The target is a fibronectin type-III domain-containing protein from Marinifilum.

Target sequence: MKNHWTIISKYMLLILMVCNFSSCDNDDTKELEVEIILNKVSYLEFYDSERYQFSWDVESEEHHDFKYSLLLGTTGDNLEVKAKNLEQKYYDVKELEVGTTYYWQVEVIHRGITKKSHISVYKVYDVNDNSLR

Starting nanobody, numbered sequentially along the chain: QVQLVESGGRLVQTGGSLRLSCAASGDTSSINLMGWFRQAPGKEREFVAAILLSRGTTYYADSVAGRFTISRDNAKNTVALQMNSLKPEDTAIYYCAALVEIRPNVYKRYWGQGTQVTVSS

All structures and binding effects here are computed, not measured, and may be mistaken.

## Variant 1

I102N/N105M trades polar and hydrophobic character between two CDR3 positions. The starting nanobody has no reliably modelled binding mode, so its contacts are unknown. Predicted affinity decreases, and the binder's placement stays uncertain.

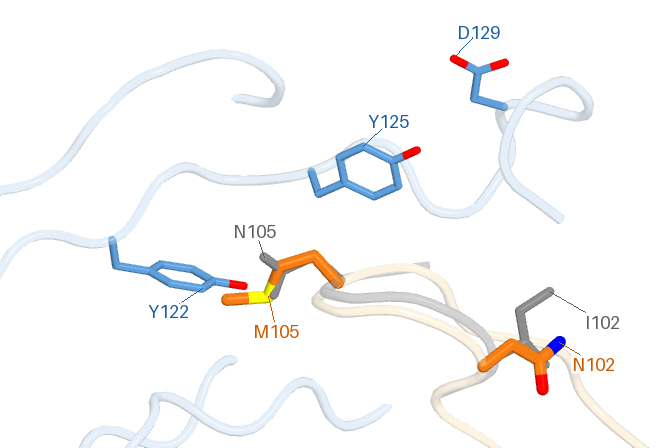
Binder substitutions I102N/N105M, with old side chains in gray, new ones in orange and target Y122, Y125 and D129 in blue. In every panel, a dashed line is a polar contact in that particular model; the description keeps to bonds found in a majority of the models.

## Variant 2

N32L/A50Y/R55F puts a leucine in CDR1 and aromatic rings in CDR2. Predicted affinity falls. The added hydrophobic surface yields no dependable pose.

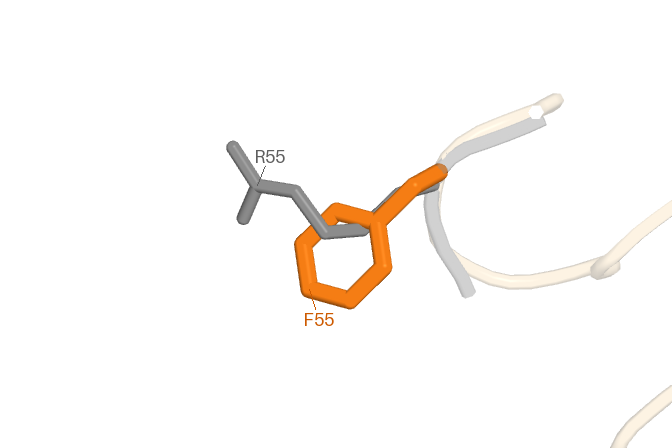
R55F, with the old binder overlaid on the new pose and no target residue near enough to draw.

## Variant 3

Y59V/N105L replaces a CDR2 tyrosine and a CDR3 amide with aliphatic side chains. The pair lowers predicted affinity, and the complex is too uncertain to say why.

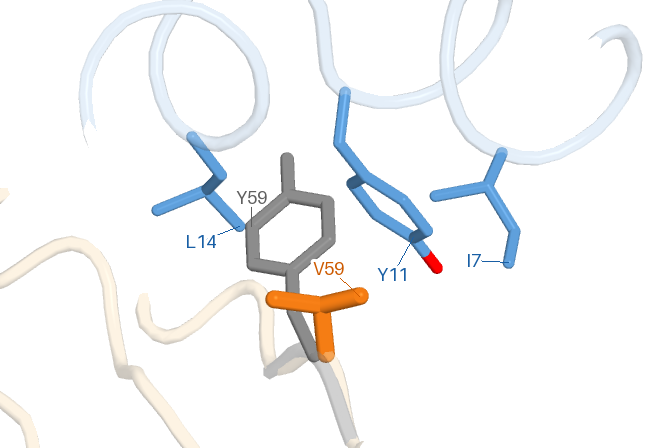
Y59V, with the old binder overlaid on the new pose, and target I7, Y11 and L14.

## Variant 4

L99F/N105V/Y107R reworks CDR3, adding a ring at 99 and exchanging one for a positive charge at 107. Predicted affinity decreases, with no clear binding site emerging.

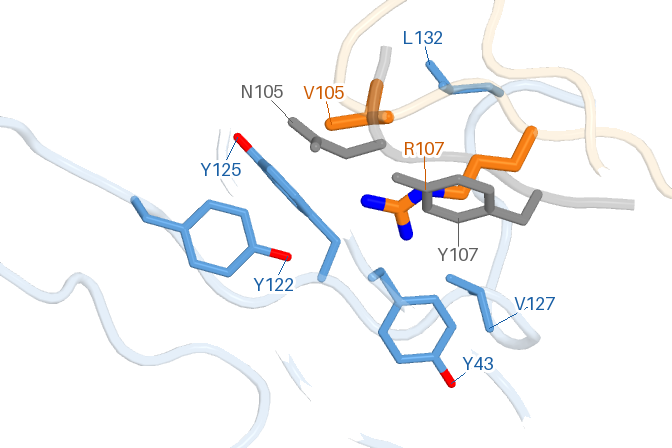
N105V/Y107R with target Y43, Y122, Y125, V127 and L132.

## Variant 5

L99A/N105T trims one CDR3 side chain and keeps the other small and polar. This also reduces predicted affinity, without trustworthy contacts to explain it.

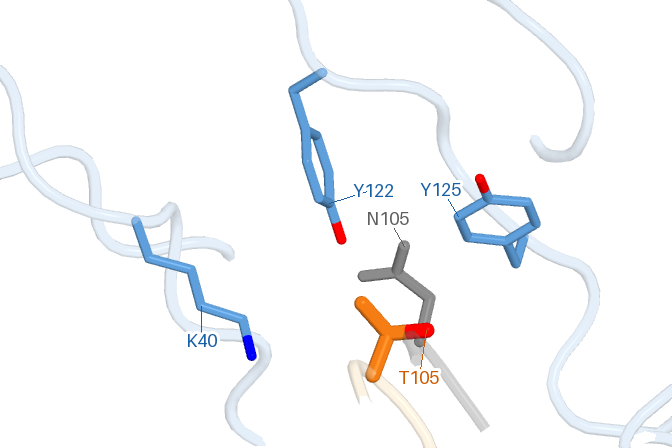
N105T with target K40, Y122 and Y125.

## Variant 6

L33N/Y59I/Y107N alters every CDR and removes two tyrosines. Predicted affinity goes down, and the pose remains unresolved.

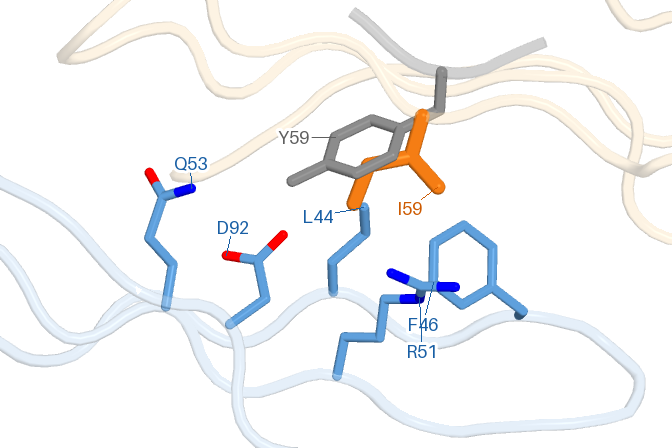
Y59I with target L44, F46, R51, Q53 and D92.

## Variant 7

N105V/Y107G gives CDR3 a branched side chain and a flexible glycine. Predicted affinity decreases, again without a reliable pose. The starting nanobody is still the parent sequence, the design on which the next variant is built.

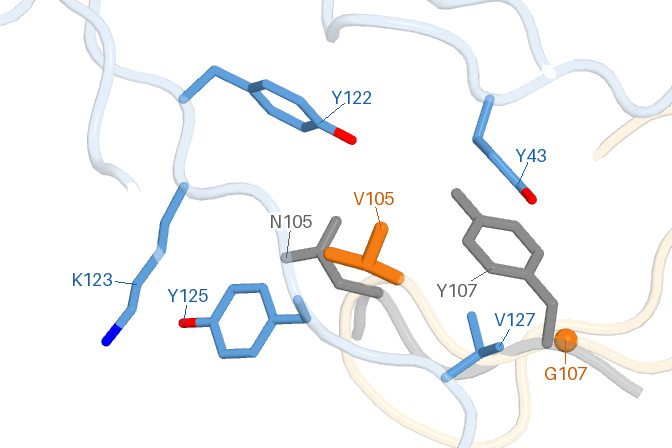
N105V/Y107G with target Y43, Y122, K123, Y125 and V127.

## Variant 8

T57M/P104L lengthens a CDR2 side chain and removes a CDR3 proline, neither with known contacts. Predicted affinity increases, and this becomes the parent sequence.

A credible pose now appears. Binder M57 rests against target Q53 and Y90, while binder L104 grazes target K40 and Y125. The methionine contact may help, or losing proline may let CDR3 rearrange, but their effects cannot be separated.

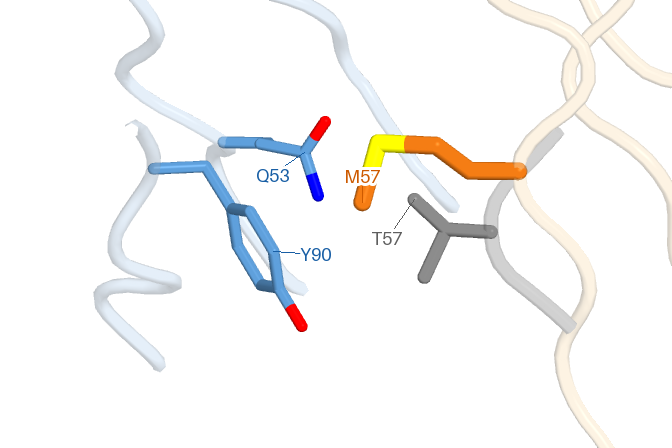
T57M with target Q53 and Y90.

## Variant 9

N32D/L33N/L99I changes CDR1 and CDR3 residues facing one target strand. Binder N32 hydrogen-bonds to the backbone of target Y43, while binder L33 and L99 lie against target L44 and Y43, respectively. Predicted affinity rises, and all three substitutions carry forward.

Binder N33 takes over the backbone bond while still touching target L44. Binder D32 hydrogen-bonds to target S42, and I99 keeps the old leucine's contact. The pose shifts, shedding some packing but letting binder Y107 bond to the target's V41 backbone and binder R109 to target N128. Short polar side chains seem to suit this strand, although L33N was not enough in variant 6.

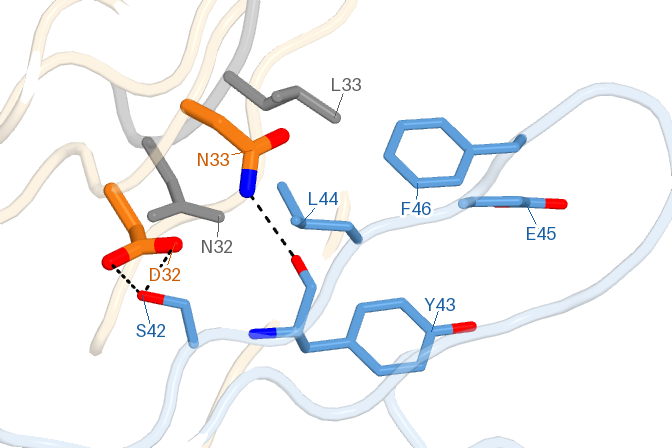
N32D/L33N with target S42, Y43, L44, E45 and F46.

## Variant 10

I102L/Y107K/R109S lies within CDR3. Binder I102 touches target L132, binder Y107 meets target V41 and Y122, and binder R109 forms a salt bridge with target E45 while contacting V127 and N128. Predicted affinity decreases sharply.

The binder can no longer be placed reliably. Losing the ring, the salt bridge or both seems a likelier cause than the conservative change at 102.

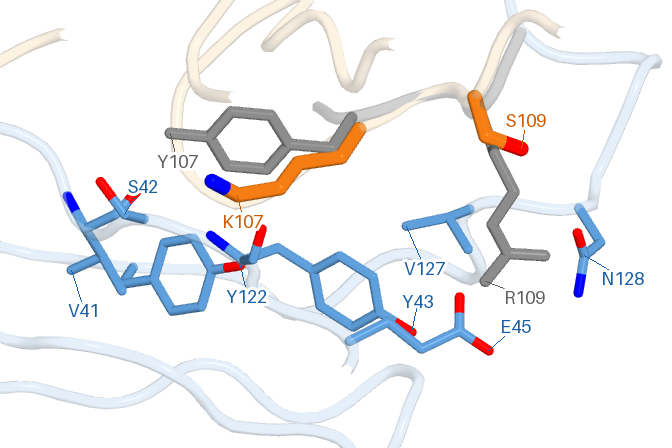
Y107K/R109S overlaid on the earlier pose, with target V41, E45, Y122, V127 and N128.

## Variant 11

D32V/L52N/K108N spans the three CDRs. Binder D32 bonds to target S42, binder L52 brushes target S42 and Q53, and binder K108 sits near the like charge of target R133. A large drop in predicted affinity follows.

The pose becomes uncertain. Any relief of charge repulsion is apparently outweighed, perhaps because valine cannot replace aspartate's hydrogen bond.

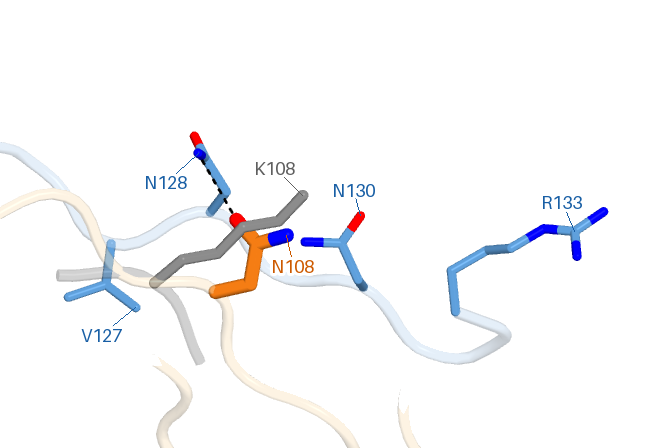
K108N with target V127, N128, N130 and R133.

## Variant 12

R55N/M57T/N105S shortens three side chains. In CDR2, R55 skims the target around Q53, and M57 leans on target Y90. In CDR3, N105 makes glancing contacts around target Y122 and Y125. Predicted affinity increases, giving a new parent sequence.

Binder N55 hydrogen-bonds to target Q53, and binder S105 nestles against target Y122 and Y125. Elsewhere, binder E44 and Y59 gain bonds to target Y47 and D92, respectively. Smaller residues may allow a closer fit. The restored T57 makes only light contact, so the methionine from variant 8 is dispensable here.

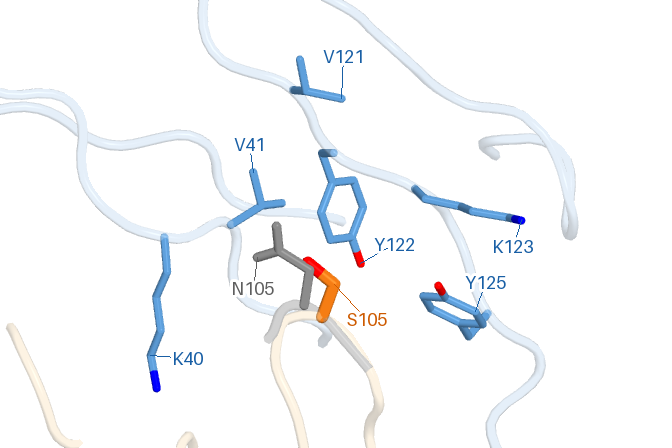
N105S with target K40, Y122, K123 and Y125.

## Variant 13

L52V/E101Q shortens a CDR2 leucine touching target L44 and Q53, and neutralizes a CDR3 glutamate salt-bridged to target K40. Predicted affinity goes up, and both substitutions are kept.

Binder V52 fits against target S42 and L44, while Q101 only grazes the lysine, and contacts with target Y47 and L132 are lost elsewhere. The contacts do not readily explain the gain, though exposed salt bridges often contribute little.

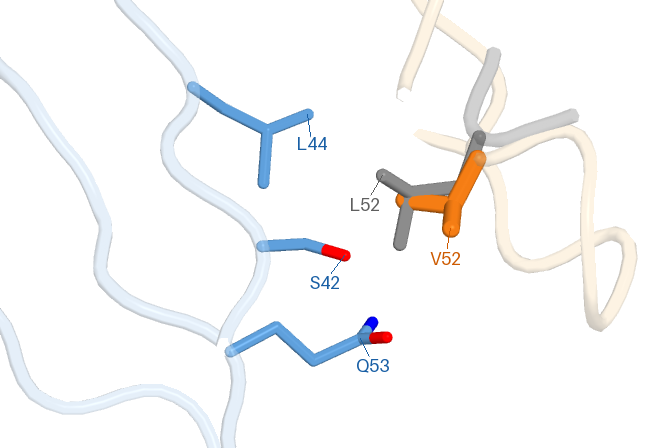
L52V with target S42, L44 and Q53.

## Variant 14

N55R/Y59I/Y107I changes CDR2 and CDR3. Binder N55 and Y59 both bond to target Q53, and Y59 also bonds to target D92 and covers L44 and F46. Binder Y107 meets target Y43 and the V41 backbone. Predicted affinity falls steeply.

No dependable pose survives. Isoleucine lacks tyrosine's flat ring and hydroxyl, a plausible cause, though the returning arginine may contribute.

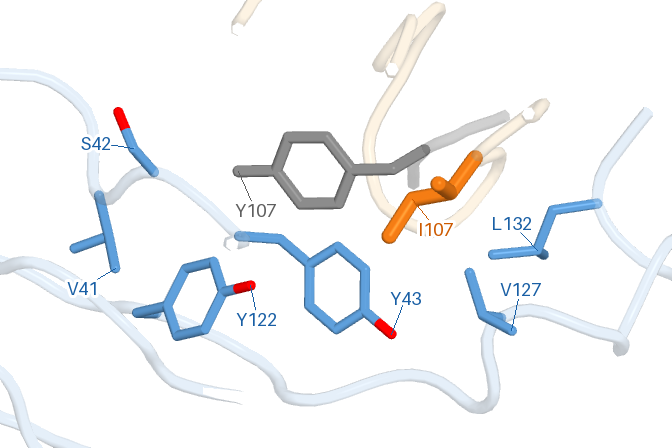
Y107I with target V41, S42, Y43 and Y122.

## Variant 15

R103L/L104G/V106P changes CDR3 residues that have no persistent target contact. Predicted affinity increases, and the variant becomes the parent sequence.

The new residues touch little: L103 stays free, while G104 and P106 brush the target around Y125. However, the pose shifts. Binder E44 engages target Y47, and binder Q101 replaces Y107 in bonding to the target's V41 backbone. Glycine permits unusual backbone angles and proline restricts them, so together they may favor a turn that positions neighboring residues better.

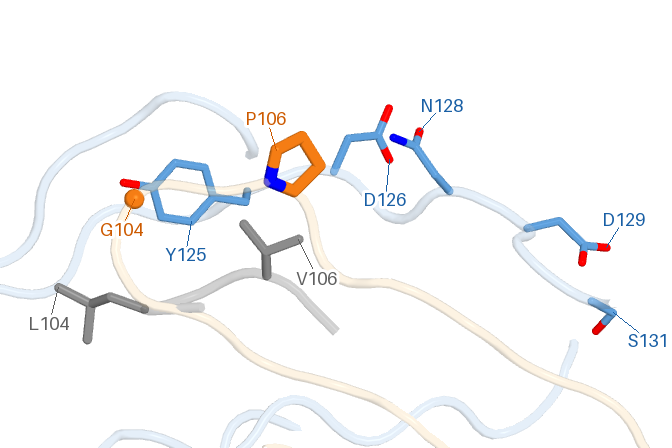
L104G/V106P with target Y125, D126, N128, D129 and S131.

## Variant 16

L53W/R109T enlarges a CDR2 residue with no lasting contact and replaces the CDR3 arginine. That arginine pairs with target E45, lies along V127 and makes backbone bonds to N128 and N130. The result is a large decrease in predicted affinity.

Binder W53 finds no steady partner, and T109 retains only a backbone bond to target N130. Losing arginine's charge and reach is the likely cause, although an indirect effect of tryptophan is possible.

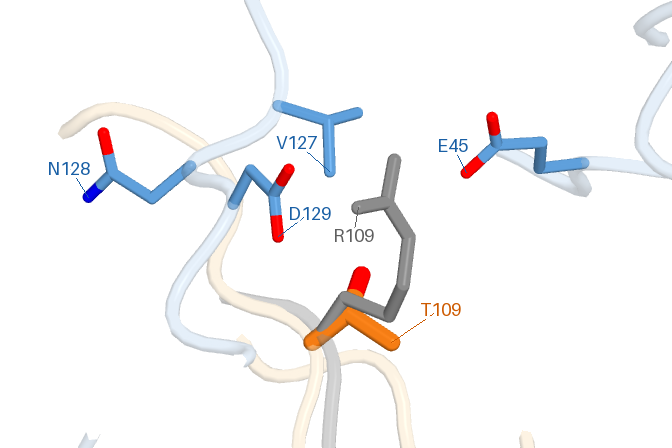
R109T with target E45, V127, N128 and D129.

## Variant 17

V52T/I99V/K108M alters CDR2 and CDR3 residues that touch target L44, Y43 and N130, respectively. Predicted affinity decreases substantially.

Binder T52 and M108 keep those contacts, with M108 also reaching target N128. But the shorter V99 scarcely reaches target Y43, and framework residues F37 and E44 lose hold of target Y47. Looser packing around these tyrosines may be responsible, as may a polar hydroxyl beside target L44.

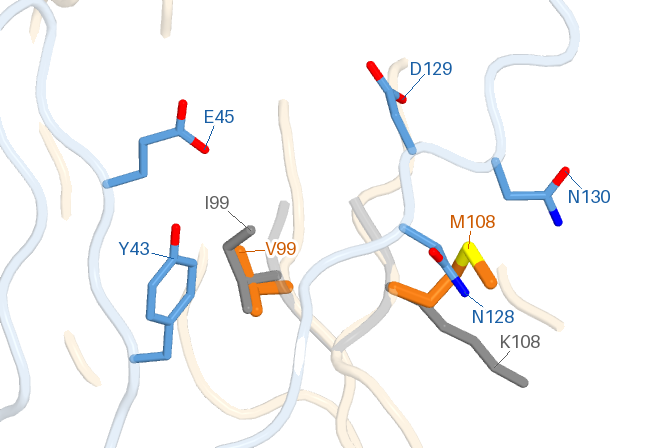
I99V/K108M with target Y43, E45, N128, D129 and N130.

## Variant 18

Y59Q/Y107Q/R109I replaces two rings and a charge. Binder Y59 spans target L44, F46, Q53 and D92. Binder Y107 lies against target Y43, Y125 and V127 and bonds to Y122, while binder R109 pairs with target E45. Predicted affinity drops sharply.

The pose is no longer reliable. Glutamine probably cannot reproduce the aromatic packing, and isoleucine cannot form a salt bridge.

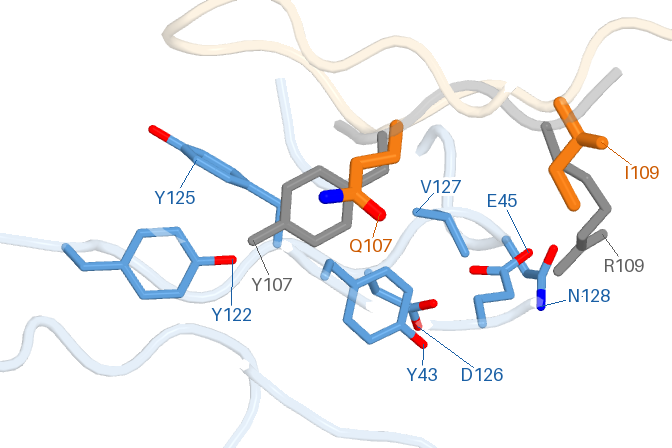
Y107Q/R109I with target Y43, E45, Y122, Y125 and V127.

## What the target wants

The best design is variant 15, with a confidently modelled interface and far higher predicted affinity than the start. It carries N32D/L33N/L52V/R55N/L99I/E101Q/R103L/P104G/N105S/V106P.

Final sequence: QVQLVESGGRLVQTGGSLRLSCAASGDTSSIDNMGWFRQAPGKEREFVAAIVLSNGTTYYADSVAGRFTISRDNAKNTVALQMNSLKPEDTAIYYCAAIVQILGSPYKRYWGQGTQVTVSS

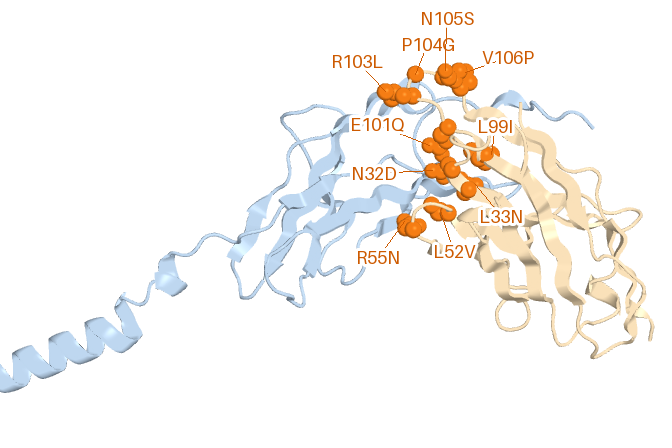
The final complex, with the target pale blue, the binder pale orange and side chains that differ from the start as orange spheres.

The predictions favor keeping three original binder residues as anchors. Y59 combines ring packing on target L44 and F46 with hydrogen bonds to Q53 and D92. Binder Y107 sits among target tyrosines, and binder R109 complements target E45. Both also pair backbone to backbone with the target between D126 and N130.

Around them, the models prefer polar side chains at binder positions 32, 33 and 101 to bond with the target from K40 to Y43, and small polar ones at 55 and 57 for target Q53. Branched hydrophobic residues at 52 and 99 suit target L44 and Y43. Framework residues F37, E44, R45 and F47 gather around target F46 and Y47, and a glycine-serine-proline stretch at 104 to 106 appears to shape CDR3 usefully.

The predictions argue against replacing the anchors, since every variant that does so fares worse. They also suggest caution over removing polarity at 32, adding it at 52 or shortening 99. Because substitutions always come in groups here, each single-position preference remains an inference.